The binder covers a patch of helix and loop on a KTSC domain-containing protein from Methanoculleus, where acidic side chains lie among methionine, proline and tyrosine. The binder is an antibody Fv. All structures and binding outcomes here are computer predictions, not measurements.

Target: MQRTAVTSAVIESIGYDRGSRALEIAFVDGWVVQYYQVPSTVYQDLVETMPPDPYFYGMIEGQYPSSPVKEAYR

Starting design: VH: EVQLQESGPSLVKPSQTLSLTCSVTGDSVTSRTWSWIRKFPGNKLEYMGYIFSTGFIYYHPSLKSRISITRDTSKNQYYLQLNSVTTEDTATYYCASSKGDVWGAGTTVTVSS VL: DIVLTQSPATLSVTPGDSVSLSCRASQSVSTNLHWYQQKSHESPRLLIKYASTLESGIPSRFSGSGSGTDFTLSINSVETEDFGMYFCQQAFTSPVTFGGGTKLEIK

In silico complex, binder last:
Amino acid sequence: MQRTAVTSAVIESIGYDRGSRALEIAFVDGWVVQYYQVPSTVYQDLVETMPPDPYFYGMIEGQYPSSPVKEAYR
Amino acid sequence: EVQLQESGPSLVKPSQTLSLTCSVTGDSVTSRTWSWIRKFPGNKLEYMGYIFSTGFIYYHPSLKSRISITRDTSKNQYYLQLNSVTTEDTATYYCASSKGDVWGAGTTVTVSS
Amino acid sequence: DIVLTQSPATLSVTPGDSVSLSCRASQSVSTNLHWYQQKSHESPRLLIKYASTLESGIPSRFSGSGSGTDFTLSINSVETEDFGMYFCQQAFTSPVTFGGGTKLEIK
């Protein structure tokens, strides 16, 4: 999935696919996680926030089915 | 053109609740993330919290126990309540977009007996 | 919380001078550092976003530089309308924080 870089302490880049409603987040620690069934309005709020971190923790983490697609780098 | 205007009392007594209104014109209160910011005597600025397009709200951790931010989409307004105020809450209060490109004129609130 | 330290606290200049204002962060904020101007009796005005990107409608005499912990706002040939307060702000880590400001005043 194509991702756009962001500047925050926790999140490195964010991508979204409207067709599948999948949100993909690459974290600064190297993990890449996909979140499923994510409304486009949630994606829009996440990318509008500066930094996106409080929105991620409040509205996304633990709120949607998710799967890691890449482990954290060493 | 987007405009923000704060309204509310200029004087509040200690232990009372400070209530302010931000009126939004030229944009919808649900189209962007909106914030409350205050400037203390001595020029210290503090973000107090944000309300997002989805209705999610973020509060500054130091205020979390006594702050409330809400909105009314039919009036195109969002609101600040700050409970149990002290003289240390004396400040100029601004509404602003979360990205900082649009600000209200500010309203000065004094907390005093 | 990330502390932003602005220096000098006050800078007295004559119109036409060129000046630099410093903002130092207690830890890296990458380029997520922004500059605001606030004149007497006015609200803050965004000047520079992401360390060096000039906000639309801001005169080109303003510029910003830096990354990590050390940032500079430069004003080339100060004009009389530029006097007032200047604040830096980081949005890299929550909570979002501001510097204490630099007052730019006429000499």

Binder residues carry H: or L: for the heavy or light chain, numbered sequentially rather than by an antibody scheme; target residues have no prefix. The heavy chain meets the helical surface around D45, E48 and Y55, while the light chain covers T7 to A9 and M50. Each design is made from, and compared with, the best so far, called the template.

## Design 1: L:30 and L:91

The swaps are S to R at position L:30, which grazes T7, and A to G at position L:91, which packs on M50. The resulting binder is predicted to be about as tight as the template, which stays. Arginine packs on T7, while glycine only skims T7, M50 and P51. Either the changes cancel or neither matters much.

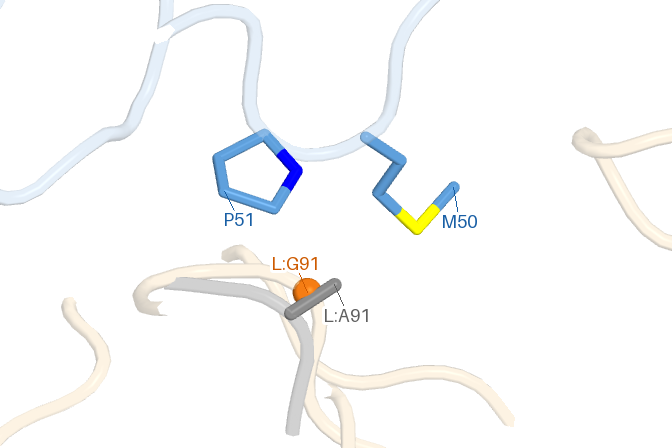
A to G at position L:91 beside M50 and P51, with the old side chain gray, the new orange and target residues blue. These views use one predicted model apiece and draw its polar contacts as dashes; some don't hold up in repeat predictions, and the text doesn't count them.

## Design 2: H:52 and H:56

F goes to H at positions H:52 and H:56, both in CDR-H2. H:F52 rests against D45, T49 and Y55, and H:F56 against Y55, G58 and M59. With both histidines present, the predicted hold loosens sharply, and no reliable pose emerges. Smaller, more polar rings probably suit this surface poorly, though the blame cannot be divided.

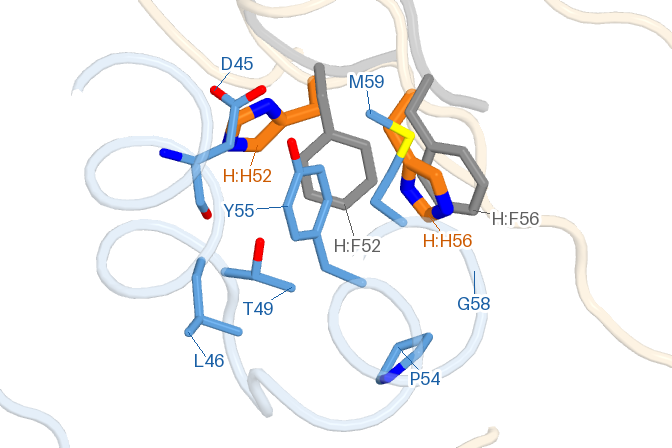
F to H at positions H:52 and H:56, laid onto the template's pose near D45, T49, Y55 and M59.

## Design 3: L:30

S to R at position L:30, the serine grazing T7, now comes alone. The computed verdict is essentially unchanged binding. Arginine again packs on T7, but a flexible side chain at the rim may give up as much in mobility as it gains in contact.

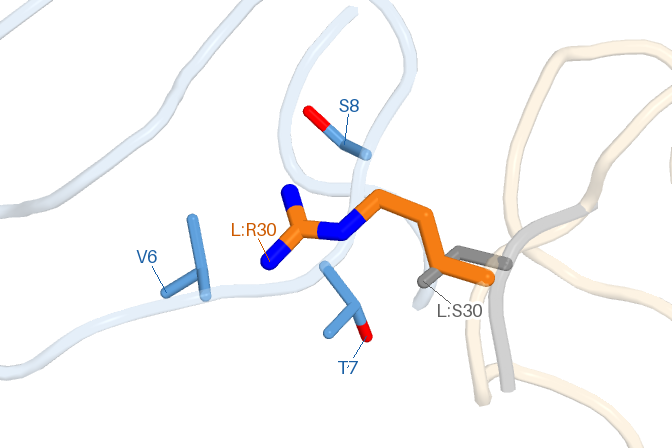
S to R at position L:30 beside V6, T7 and S8.

## Design 4: L:91

A to G at position L:91 removes the methyl group lying against M50. Swapped into the template, it barely alters predicted binding and is not kept. Glycine only brushes the target, while L:N32 gains a hydrogen bond to T7. The methyl seems dispensable, and design 1 evidently hides no large opposing effects.

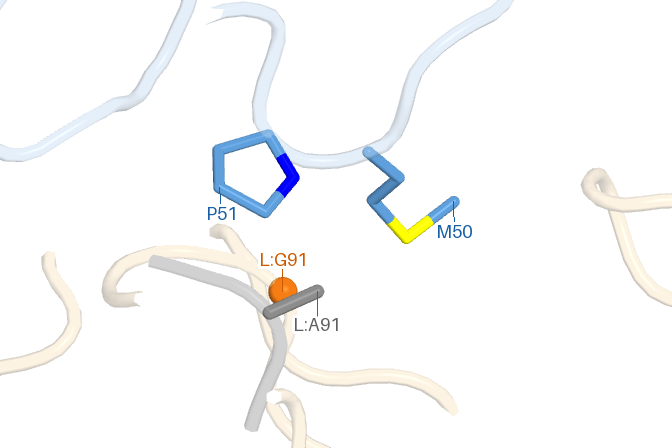
A to G at position L:91 beside M50 and P51.

## Design 5: L:92 and L:94

In CDR-L3, F goes to W at position L:92 and S to L at position L:94. L:F92 lies along T7, S8 and A9, with a backbone-to-backbone hydrogen bond to A9; L:S94 skims P51 and P54. Here is what the pair does: it greatly lowers predicted affinity. The model finds no dependable pose. Both side chains grow, so crowding by either is plausible.

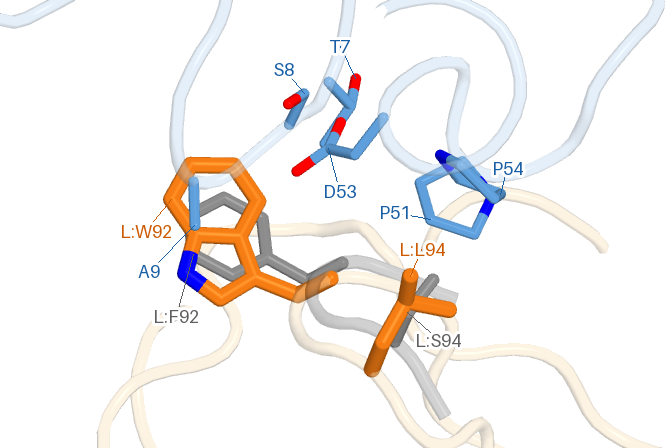
F to W at position L:92 and S to L at position L:94, near T7 to A9, P51 and P54.

## Design 6: H:98 and L:32

The swaps are S to R at position H:98, which barely reaches E48, and N to R at position L:32, which packs on T7 and hydrogen-bonds to its backbone. This binder is predicted to be far looser than the template, and its placement is uncertain. Arginine might seem suited to an acidic target, but these sites may lack room for it.

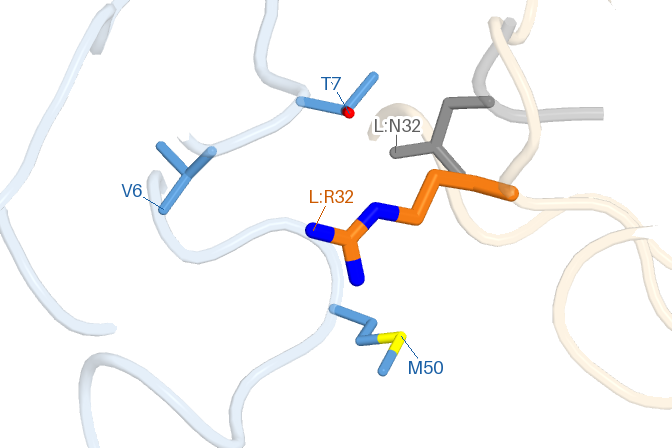
N to R at position L:32 beside V6, T7 and M50.

## Design 7: H:101 and L:34

D goes to E at position H:101, which has no steady target contact, and H to Q at position L:34, which packs on M50. With these present, the predicted hold tightens, and both swaps enter the template. Neither new residue touches the target consistently, although L:Y50 now packs on T7. The contacts do not explain the gain well, and neither swap can claim it alone.

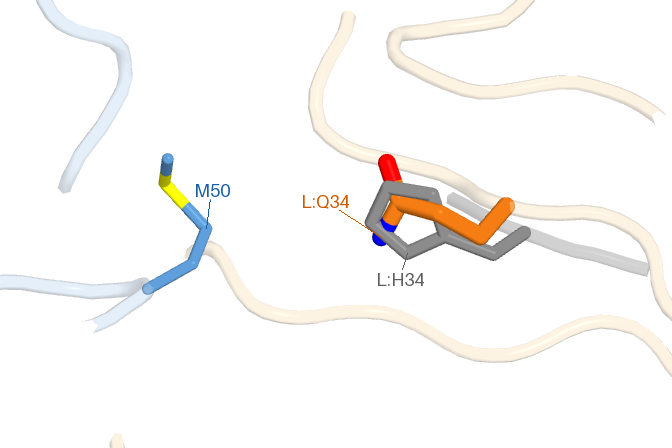
H to Q at position L:34 beside M50.

## Design 8: H:53 and L:92

S goes to T at position H:53, whose backbone and side chain hydrogen-bond to D45, and F to M at position L:92, along T7 to A9. The computed verdict is reduced binding. Threonine packs on D45 and keeps its side-chain bond but loses the backbone one, while H:T54 trades packing on D45 for M59. Methionine keeps the backbone bond to A9 without packing there. Either disturbance could be responsible.

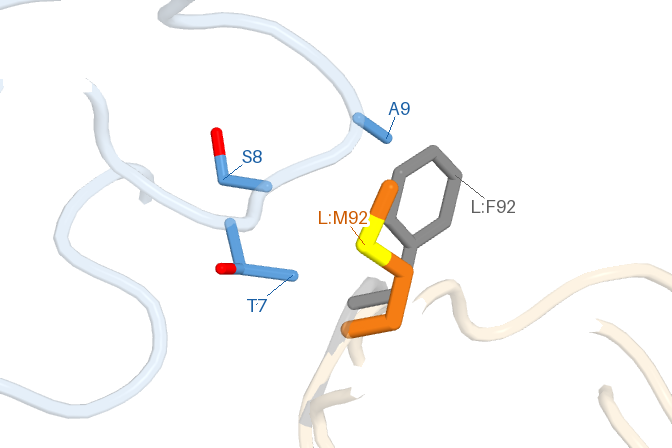
F to M at position L:92 beside T7, S8 and A9.

## Design 9: H:58 and L:30

Y to F at position H:58, which rests on P54, accompanies S to R at position L:30, beside T7. Swapped into the template, they leave predicted binding about the same and are not kept. Phenylalanine still packs on P54, suggesting the hydroxyl is unnecessary. Arginine packs on T7 and forms a salt bridge with E12, but exposed charge pairs often add little because water competes for them.

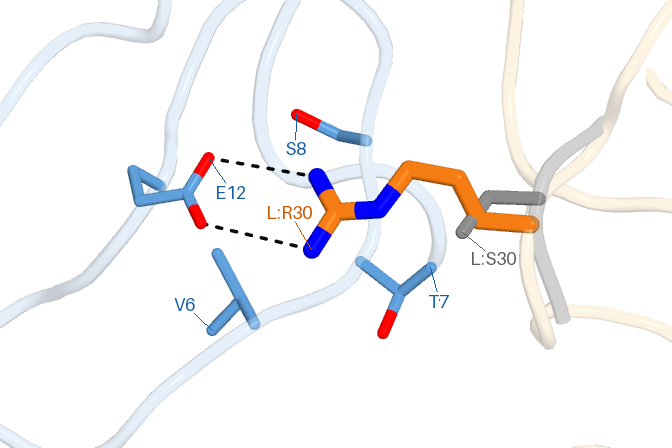
S to R at position L:30 with V6, T7, S8 and E12.

## Design 10: H:52 and H:53

F goes to I at position H:52, against D45, T49 and Y55, and S to H at position H:53, a hydrogen-bond partner of D45. Together they lower predicted affinity steeply, leaving no trustworthy pose. A branched side chain may not replace a flat ring, and histidine may be too bulky beside D45.

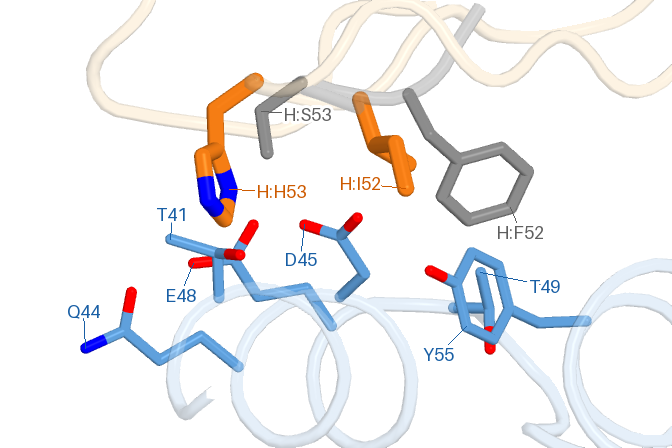
F to I at position H:52 and S to H at position H:53, near D45, E48, T49 and Y55.

## Design 11: H:50 and H:98

The swaps are Y to P at position H:50 and S to G at position H:98, residues that only brush M50 and E48, respectively. The result is predicted to bind far more loosely than the template. Neither replacement makes steady contact. So little contact is lost that the cause may be structural: proline restricts the backbone and glycine frees it, and either could unsettle the binding loops.

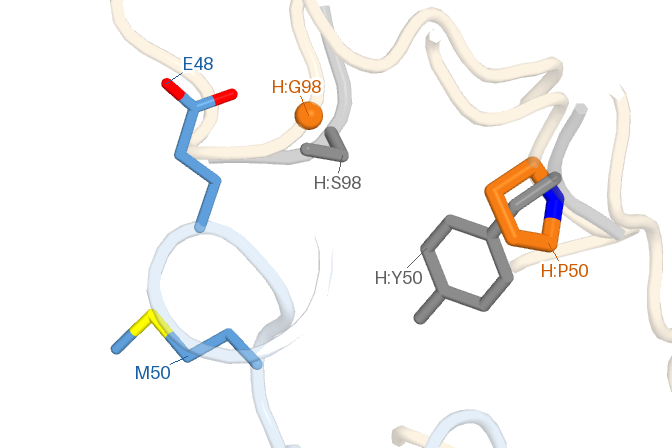
Y to P at position H:50 and S to G at position H:98, with E48 and M50.

## Design 12: L:91 and L:93

A to G at position L:91, against M50, returns with T to E at position L:93, which skims A9 and P51. With both in place, the predicted hold tightens, and this becomes the template. Glutamate packs on A9, glycine makes only glancing contacts, and L:Y50 stops packing on T7. Since glycine alone is neutral in design 4, glutamate's longer reach is the likelier cause, though it is never tested separately.

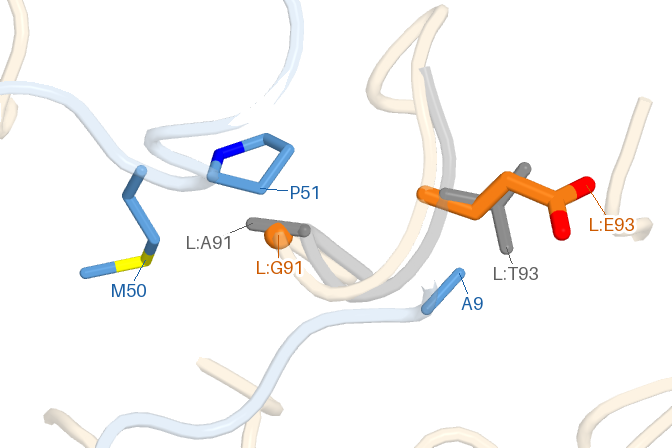
A to G at position L:91 and T to E at position L:93, near A9, M50 and P51.

## Design 13: H:54 and L:92

T goes to S at position H:54, and F to V at position L:92, along T7 to A9. H:T54 packs on T41, V42 and D45 and hydrogen-bonds to D45 and Y55. The computed verdict is much weaker binding. Serine retains the bonds to D45 but loses the packing and the bond to Y55. Valine keeps its backbone bond, yet neither it nor L:E93 packs on A9. Both smaller side chains probably leave gaps.

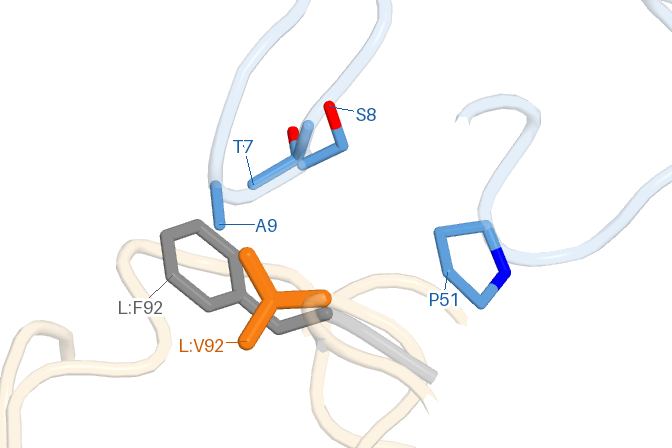
F to V at position L:92 beside T7, S8, A9 and P51.

## Design 14: H:33

The swap is T to I at position H:33, in CDR-H1. This threonine hydrogen-bonds to E48 in the starting design but only grazes D45, E48 and T49 in the current template. The change strongly boosts predicted binding and is carried forward. Isoleucine packs on all of them, and L:S94 settles against P54. Even acidic residues have nonpolar carbon stems, and the larger hydrophobic side chain likely fills space against them.

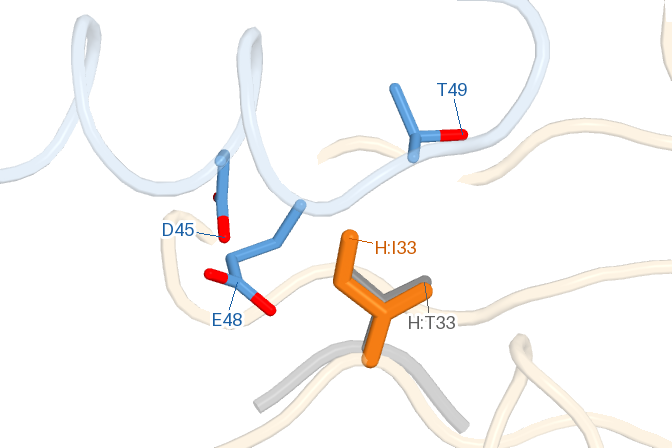
T to I at position H:33 beside D45, E48 and T49.

## Design 15: L:30

S to A at position L:30 removes a hydroxyl from the residue grazing T7. It keeps predicted affinity about level, so the template stands. Alanine also just brushes T7, and L:N32 exchanges a hydrogen bond to T7 for packing. As with arginine, this rim position seems to matter little.

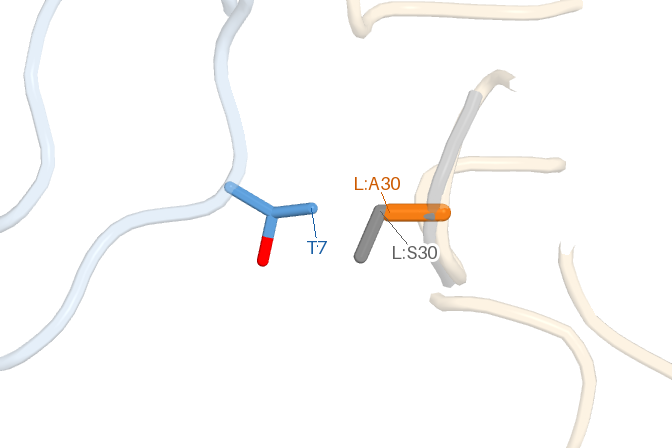
S to A at position L:30 beside T7.

## Design 16: H:58

Y to V at position H:58 replaces the ring resting on P54. The resulting binder is predicted to be looser than the template. Valine still packs on P54, but presumably covers it less well. Aromatic faces stack favorably on proline, which also fits the tolerance of phenylalanine in design 9.

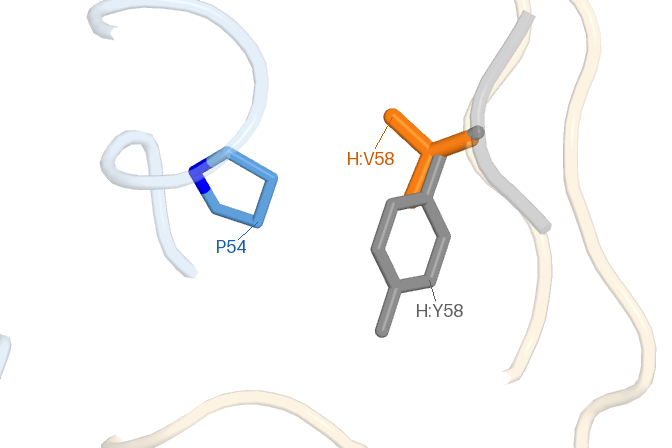
Y to V at position H:58 beside P54.

## Design 17: L:30 and L:91

S goes to P at position L:30, grazing T7, and G to N at position L:91, skimming T7, M50 and P51. With these present, the predicted hold loosens. Proline packs on T7 and asparagine on M50, but L:N32 and L:Q34, which pack on M50 in this template, lose that contact. L:N32 also trades a hydrogen bond to T7 for packing. Asparagine may crowd out its neighbors, or proline may distort CDR-L1.

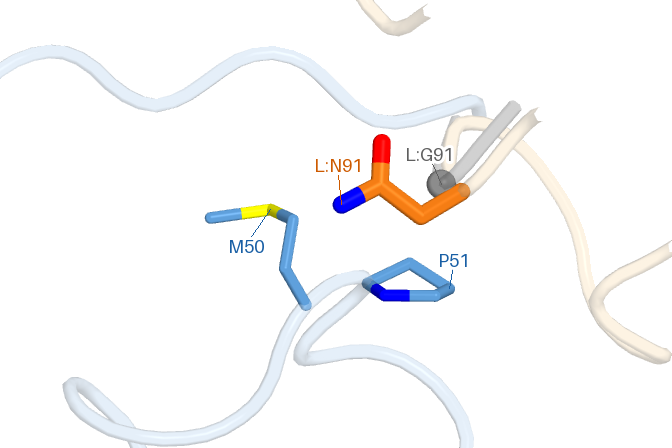
G to N at position L:91 beside M50 and P51.

## Design 18: H:54 and L:31

T goes to I at position H:54, nestled among T41, V42, D45 and Y55, and T to D at position L:31, barely reaching T7. The computed verdict is greatly reduced binding. Isoleucine keeps the backbone bond to D45 but loses the side-chain hydrogen bonds, and now packs on Y55 and M59 instead. Aspartate hydrogen-bonds to T7, while L:N32 gives up such a bond. The missing hydroxyl at H:54 is a likely cause, though the swaps are not separated.

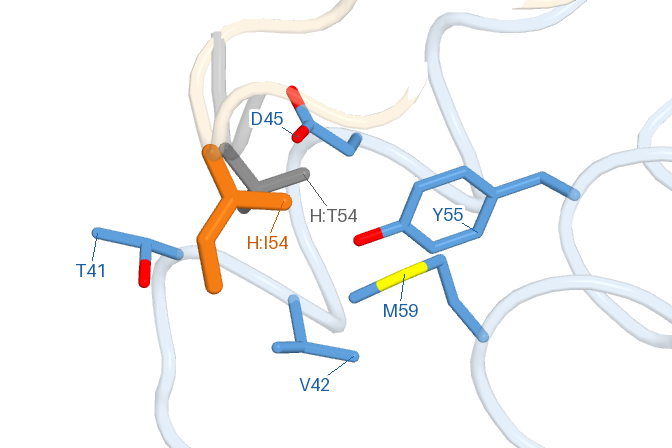
T to I at position H:54 among T41, V42, D45, Y55 and M59.

## The final design and what the target favors

The best is design 14, carrying H:I33, H:E101, L:Q34, L:G91 and L:E93. It has a confidently modelled interface and is predicted to bind far better than the start.

Final design: VH: EVQLQESGPSLVKPSQTLSLTCSVTGDSVTSRIWSWIRKFPGNKLEYMGYIFSTGFIYYHPSLKSRISITRDTSKNQYYLQLNSVTTEDTATYYCASSKGEVWGAGTTVTVSS VL: DIVLTQSPATLSVTPGDSVSLSCRASQSVSTNLQWYQQKSHESPRLLIKYASTLESGIPSRFSGSGSGTDFTLSINSVETEDFGMYFCQQGFESPVTFGGGTKLEIK

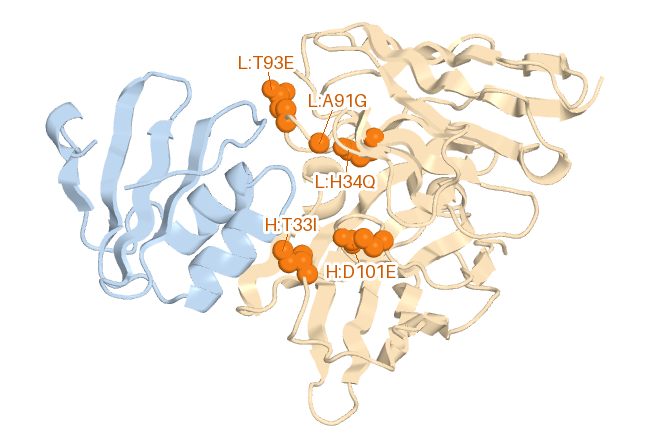
The final complex, with the target pale blue, the binder pale orange and side chains that differ from the start as orange spheres.

On the helical surface, the predictions favor hydrophobic isoleucine at H:33 against D45, E48 and T49, the clearest single gain. They favor aromatic rings at H:52 and H:56 around Y55, and at H:58 over P54. D45 is best served by the small hydroxyl residues H:S53 and H:T54, the latter offering both packing and hydrogen bonds, while H:K99 forms a salt bridge with E48.

Along the loops, they favor phenylalanine at L:92 over T7 to A9, with L:E93 beside it and L:N32 bonding to T7. A small residue at L:91 appears to leave room for L:N32, L:Q34 and L:Y50 around M50. L:30 accepts serine, alanine or arginine without benefit.

The predictions argue against replacing the interface rings with nonaromatic or more polar residues, altering the hydroxyl pair at D45, adding bulk at H:98, L:32, L:92 or L:94, and putting proline at H:50. Most of these warnings come from paired swaps, so they are less certain for any single position.